# Mutating a minibinder against a WXG100 family protein

The target is a WXG100 family type VII secretion target from Eubacterium.

Target sequence: MAIGGNIGISSEVLQEKASQFGAKAEEFESLVGEMRNMVNSLEEGWAGNAFQSFVTQFEGLEPSFNATRDLIIQIQQALINAEASYTEFDQQMASAGR

Starting minibinder: SSLVKRVVKLLKELVKEFKKQISKMGLSKKQKKKLIKMFVKLVKVVGELLIDLVPDDDKDKKKDVMKLVEKLIKELEKEIDQ

Structure prediction before any mutation:
Amino acid sequence: MAIGGNIGISSEVLQEKASQFGAKAEEFESLVGEMRNMVNSLEEGWAGNAFQSFVTQFEGLEPSFNATRDLIIQIQQALINAEASYTEFDQQMASAGR
Amino acid sequence: SSLVKRVVKLLKELVKEFKKQISKMGLSKKQKKKLIKMFVKLVKVVGELLIDLVPDDDKDKKKDVMKLVEKLIKELEKEIDQ
Repeated sequence: MAIGGNIGISSEVLQEKASQFGAKAEEFESLVGEMRNMVNSLEEGWAGNAFQSFVTQFEGLEPSFNATRDLIIQIQQALINAEASYTEFDQQMASAGR
Repeated sequence: SSLVKRVVKLLKELVKEFKKQISKMGLSKKQKKKLIKMFVKLVKVVGELLIDLVPDDDKDKKKDVMKLVEKLIKELEKEIDQ
């Protein structure tokens, strides 16, 4: 029987949520890869000349992409670890800064 | 929820940084449109995560998150016409 929202969240619900966040992290990473490939193909068109580096400017985004992906994965891992209570999970993530 | 606030902050910074970097790339309008459309897909993925972080019984907060994501996407789409 499913547990109501103010009683707590079952281990199965937390594991399902963790799986969903894992899948979203994979989708995020795939989309970043697609953008990187597109930018690389533009850079290839300039090979052999002094040119504006599309790849270098795109690399400026990598820390931001990595931070976003890392937070998604951190939330997934916290969900896996916090099987008994979603409320405690949410509070732990708020206090840790990660 | 403070997780929602952390993800919102990170998404806003991601959009801000993207707009900054794309303005420096010197792309043609066609190239910029293509890259922005791909990035909008990323914003939508994070937006879905934000909605999922909001408890299912807090429908007003889910609406607020959806409106934020839509606003950010509209901001990005305006960059195509720059």

All structures and outcomes here are computed predictions, not laboratory measurements.

## Design 1: Leu27→Ala + Val45→Thr

With Leu27→Ala + Val45→Thr, the binder is predicted to bind far more weakly than the reference, initially the starting sequence. In the binder's connecting loop, Ala27 still touches target Phe54. On its second helix, Thr45 keeps target Glu27 but loses Lys24. Both mutations remove nonpolar surface, which may outweigh a new contact between binder Gln31 and target Trp46.

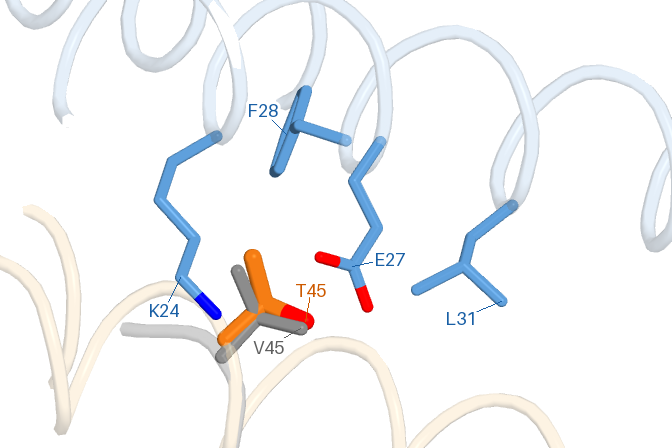
Val45→Thr beside Lys24, Glu27 and Phe28, with the old side chain gray, the new one orange and target residues blue. In every panel, a dashed line is a polar contact in that particular model; the discussion ignores those that don't recur across predictions.

## Design 2: Val7→Leu + Asp52→Ser

For the binder carrying Val7→Leu + Asp52→Ser, predicted association is favored over the reference. On the first helix, the longer Leu7 keeps target Leu71 and also reaches Ile75. On the second, Ser52 preserves a backbone hydrogen bond with target Lys17, while nearby Leu49 gains target Gln20. The added packing may explain the gain, though neither mutation is tested alone. Both carry forward in the new reference.

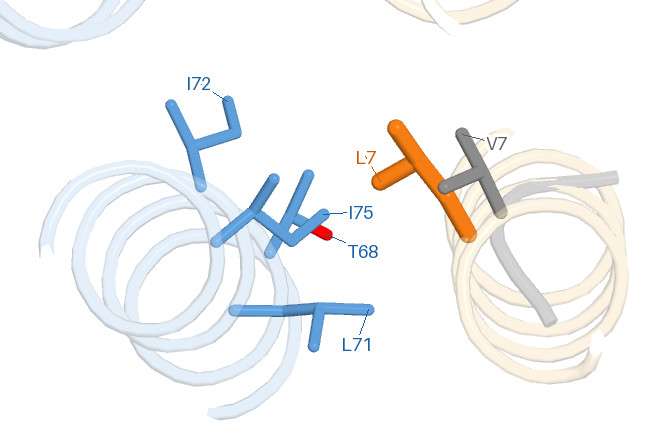
Val7→Leu near target Leu71 and Ile75.

## Design 3: Leu7→Ala + Leu42→Phe

The Leu7→Ala + Leu42→Phe change severely hurts predicted binding. The binder cannot be placed reliably, so its new contacts are unknown. Alanine probably falls short of target Leu71 and Ile75, while phenylalanine may crowd the space Leu42 fills against target Phe28, Leu31 and Phe65.

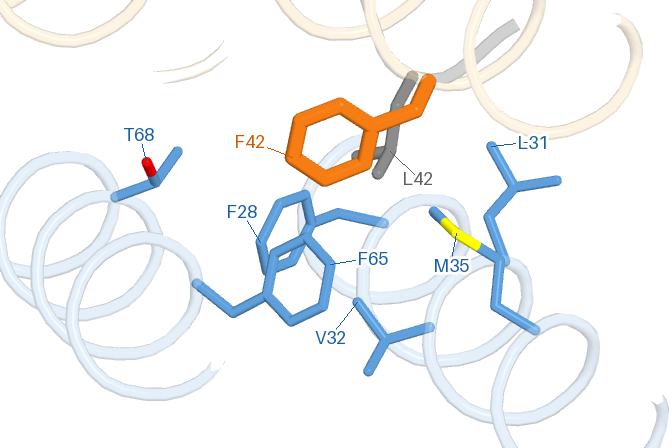
Leu42→Phe among target Phe28, Leu31 and Phe65.

## Design 4: Met25→Leu + Phe39→Met

Next is Met25→Leu + Phe39→Met, which is expected to bind much more weakly than the reference. At the end of the first helix, Leu25 retains target Phe54 and Gln57 but misses Phe58. On the second, Met39 keeps target Met35 but loses Phe65, as does binder Leu42. Reduced packing against these aromatic rings is a plausible cause.

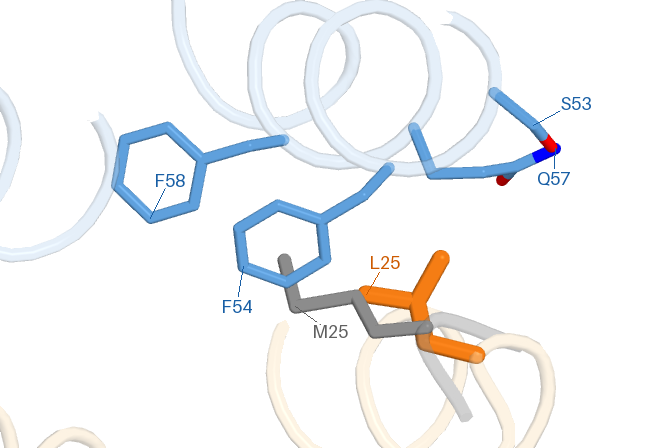
Met25→Leu beside target Phe54, Gln57 and Phe58.

## Design 5: Met25→Gln + Lys34→Asp

With Met25→Gln + Lys34→Asp, modelled association is disfavored relative to the reference. Gln25 hydrogen-bonds to target Gln57 and the Phe54 backbone, but it too loses Phe58. Asp34 reverses a charge while still touching target Met38, and binder Arg6 loses its hydrogen bond to target Gln74. The new polar contacts apparently do not repay the losses.

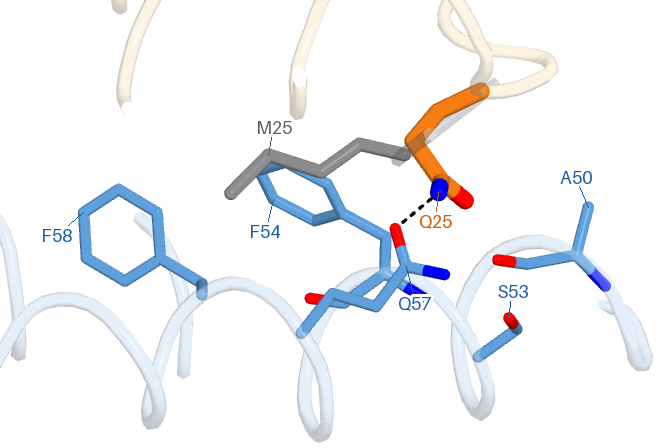
Met25→Gln near target Phe54, Gln57 and Phe58.

## Design 6: Arg6→Phe + Leu49→Met

The Arg6→Phe + Leu49→Met change hurts computed binding. Arg6 lies against target Leu71 and hydrogen-bonds to Gln74, whereas phenylalanine only grazes Leu71 and cannot form that bond. Met49 retains target Phe21, Lys24 and Ile72 but gives up Gln20. Either mutation could be responsible.

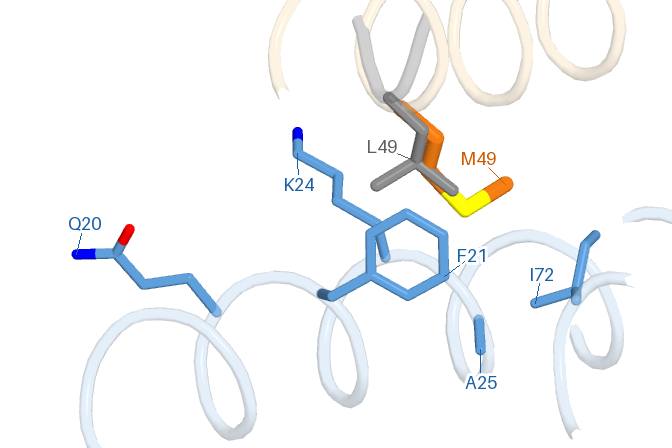
Leu49→Met among target Gln20, Phe21, Lys24 and Ile72.

## Design 7: Leu14→His + Leu42→Ile

The Leu14→His + Leu42→Ile binder is predicted to bind far more weakly than the reference, and no dependable arrangement of the complex emerges. The original leucines, one on each helix, both contact target Phe28 and Phe65. Histidine brings polarity to this oily patch, and isoleucine branches closer to the backbone, so either might spoil the fit.

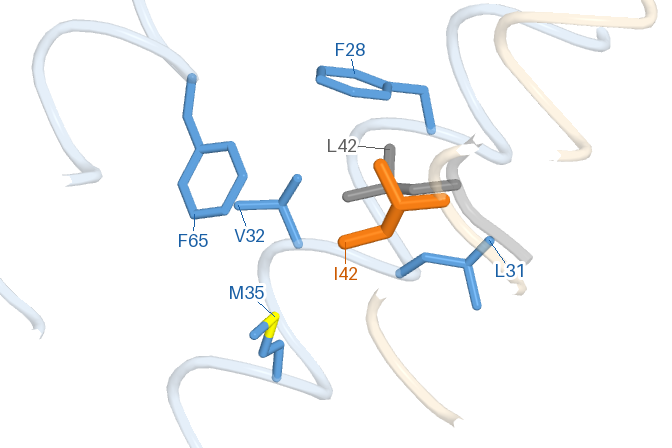
Leu42→Ile near target Phe28, Leu31 and Phe65.

## Design 8: Leu10→Phe + Leu35→Val

For Leu10→Phe + Leu35→Val, predicted association is less favorable than for the reference. Phe10, on the first helix, touches target Ala67 and Leu71 just as leucine does. On the second, the shorter Val35 only brushes target Met35, Met38, Val39 and Leu42, where leucine rests against the first three. That looser fit is the likelier cause.

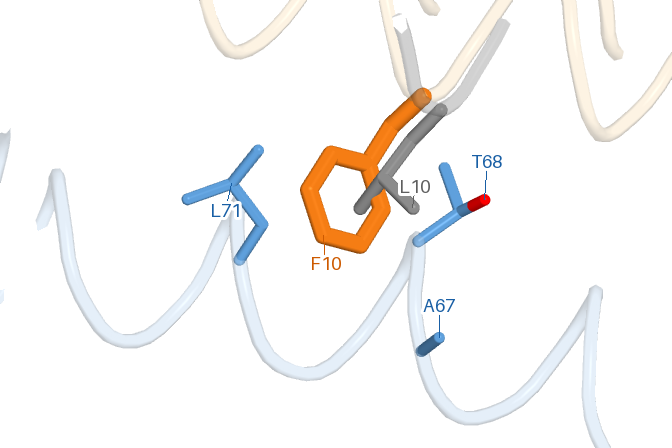
Leu10→Phe beside target Ala67, Thr68 and Leu71.

## Design 9: Phe39→Tyr + Leu53→Met

The Phe39→Tyr + Leu53→Met change weakens modelled binding. Tyr39 keeps target Met35 and Phe65, and Met53 keeps target Phe21 and Ile75, although binder Leu35 loses target Val39. These contacts explain little. Burying a hydroxyl or immobilizing a flexible methionine could carry a cost.

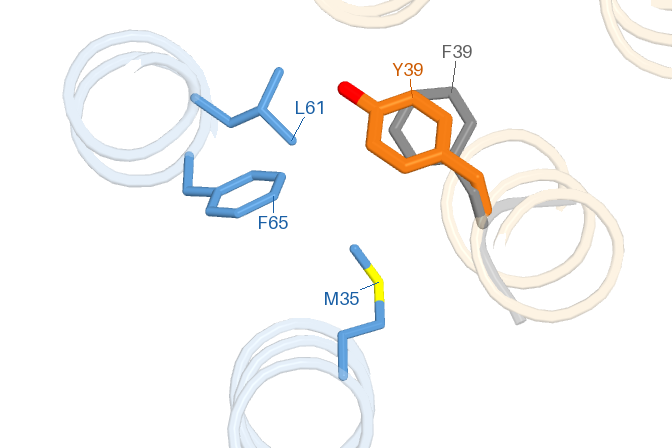
Phe39→Tyr near target Met35, Leu61 and Phe65.

## Design 10: Leu10→Val + Gln21→Ser

With Leu10→Val + Gln21→Ser, the binder is expected to bind about as strongly as the reference, which stays in place. Val10 trades target Ala67 for Thr68 while keeping Leu71. Farther along the first helix, Ser21 loses target Gly60 but hydrogen-bonds to the Gln57 backbone. Gains and losses may roughly cancel.

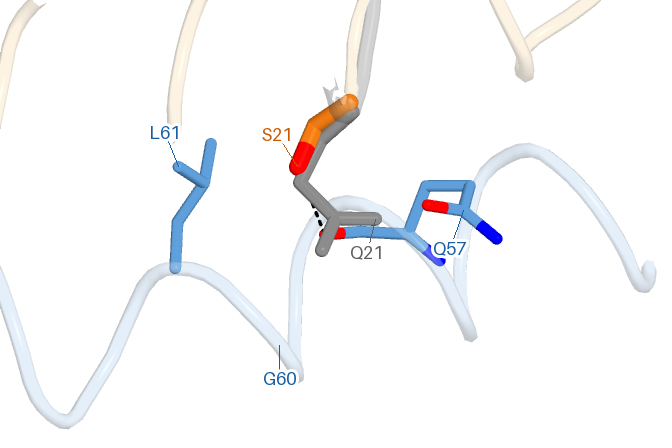
Gln21→Ser beside target Gln57, Gly60 and Leu61.

## Design 11: Leu42→Thr + Leu49→Arg

For the binder carrying Leu42→Thr + Leu49→Arg, computed association is strongly disfavored, and its position on the target is uncertain. Threonine offers less nonpolar surface to target Phe28 and Phe65. Arginine puts a positive charge where leucine meets target Phe21, Ile72 and the already positive Lys24. Both are plausible mismatches.

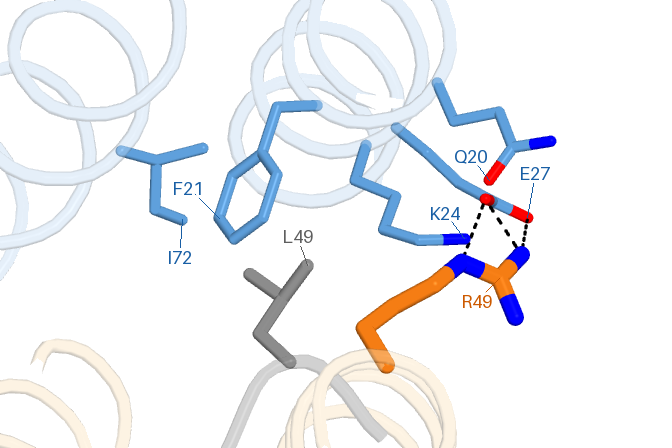
Leu49→Arg near target Phe21, Lys24 and Ile72.

## Design 12: Val46→Ile + Leu49→Met

The Val46→Ile + Leu49→Met change hurts predicted binding. Ile46 stays against target Phe28, and Met49 exchanges target Gln20 for Ala25. Neighboring residues gain contacts, but binder Leu14 loses target Phe28, as it also does in design 6. Because both designs contain Met49, methionine may subtly disturb the packing, though it is never tested alone.

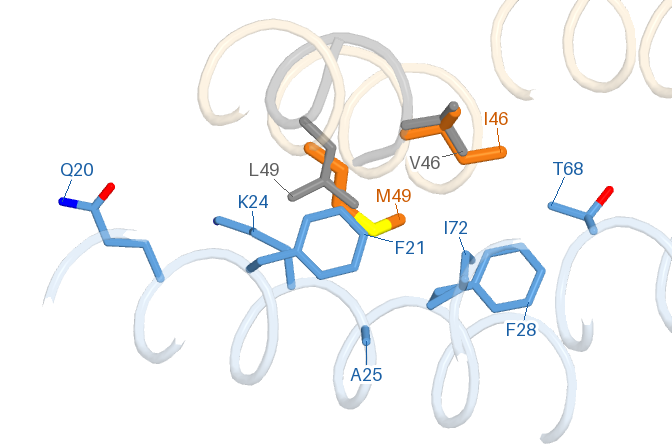
Val46→Ile + Leu49→Met near target Phe21, Ala25, Phe28 and Ile72.

## Design 13: Leu10→Met + Glu48→Asp

The Leu10→Met + Glu48→Asp binder is predicted to bind about as well as the reference and is not carried forward. Met10 adds target Thr68 to Ala67 and Leu71. On the second helix, Asp48 is shorter than glutamate but preserves the salt bridge to target Lys24. Both positions seem to tolerate substitutions that keep their chemistry.

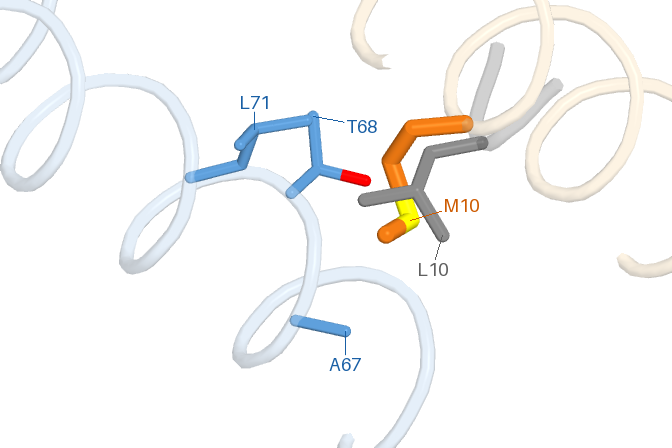
Leu10→Met beside target Ala67, Thr68 and Leu71.

## Design 14: Arg6→Val + Leu49→Ile

With Arg6→Val + Leu49→Ile, modelled association is far less favorable than for the reference. Val6 still touches target Leu71 but cannot hydrogen-bond to Gln74. Ile49 keeps target Phe21, Lys24 and Ile72 but misses Gln20. These losses resemble those of design 6 and do not explain the larger drop.

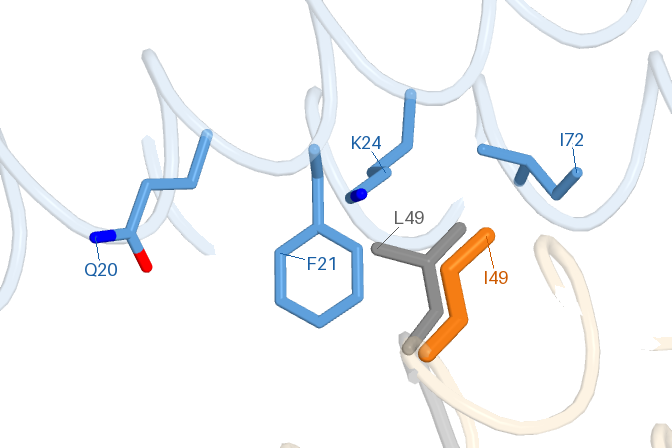
Leu49→Ile among target Gln20, Phe21, Lys24 and Ile72.

## Design 15: Val45→Ile + Leu49→Phe

The Val45→Ile + Leu49→Phe change sharply weakens computed binding, leaving no trustworthy model of the contacts. Isoleucine adds just one carbon beside target Lys24 and Glu27. Phenylalanine must fit a rigid ring among target Phe21, Lys24 and Ile72. It is the stronger suspect, since every earlier replacement of Leu49 also accompanies a decline.

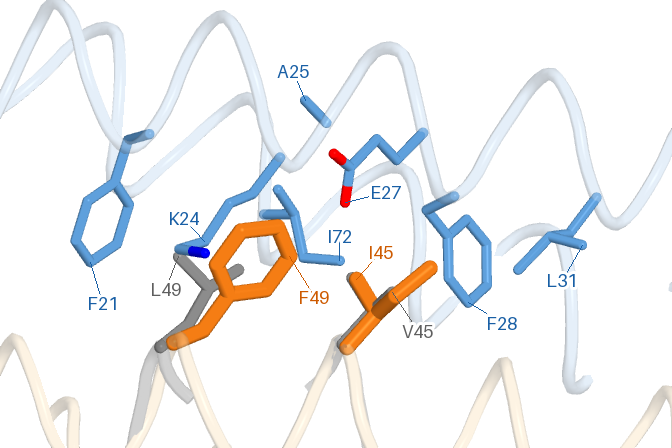
Val45→Ile + Leu49→Phe near target Phe21, Lys24, Phe28 and Ile72.

## Design 16: Leu10→Ile + Val45→Ile

With Leu10→Ile + Val45→Ile, the binder is predicted to bind more strongly than the reference, and both mutations are kept. Ile10 adds target Thr68 to Ala67 and Leu71, while Ile45 reaches target Phe28 as well as Lys24 and Glu27. Reaching Thr68 brings no net gain in designs 10 and 13, which hints that Ile45 matters, although the two effects are not separated. The result also points to Phe49 as the difficulty in design 15.

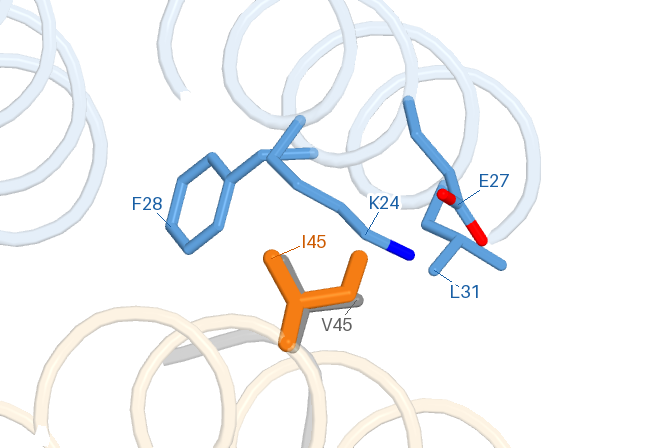
Val45→Ile beside target Lys24, Glu27 and Phe28.

## The resulting binder

The best design overall is design 16, carrying Val7→Leu + Leu10→Ile + Val45→Ile + Asp52→Ser. It is predicted to bind far more strongly than the starting binder. In its confidently modelled interface, Ser52 hydrogen-bonds to target Lys17 and Gln20, and binder Leu3 now covers target Ile75, while Leu7 keeps Leu71.

Final sequence: SSLVKRLVKILKELVKEFKKQISKMGLSKKQKKKLIKMFVKLVKIVGELLISLVPDDDKDKKKDVMKLVEKLIKELEKEIDQ

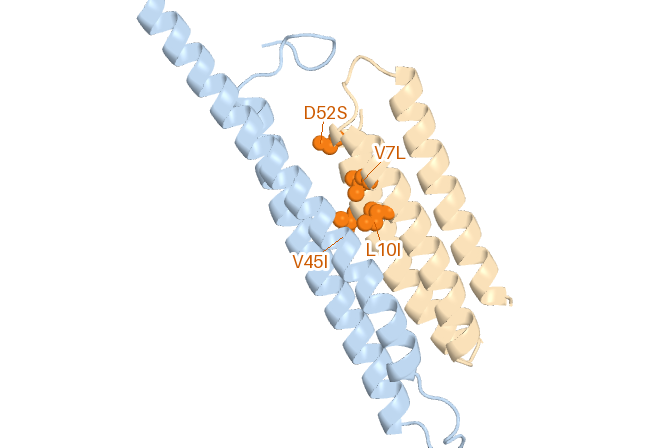
The final complex, with the target pale blue, the binder pale orange and side chains that differ from the start as orange spheres.

## What the target wants

The predictions favor a closely fitted nonpolar face spanning both binder helices. Leu14 and Leu42 share target Phe28 and Phe65, Leu35 and Phe39 meet target Met35, and Leu49 and Leu53 cover target Phe21. Met25 appears to suit the patch around target Phe54. Modest enlargement to Leu7 and Ile45 accompanies the gains, while position 10 seems to accept several aliphatic side chains.

Around that face, the predictions favor keeping binder Arg6 for target Gln74, an acidic residue at 48 for target Lys24, and serine at 52 near target Lys17. Because the mutations come in pairs, each preference is an inference. Designs fare worse when they shorten Leu7 or Leu35, put polar side chains into the nonpolar face, or replace Met25, Phe39, Leu42 or Leu49, even with another hydrophobic residue.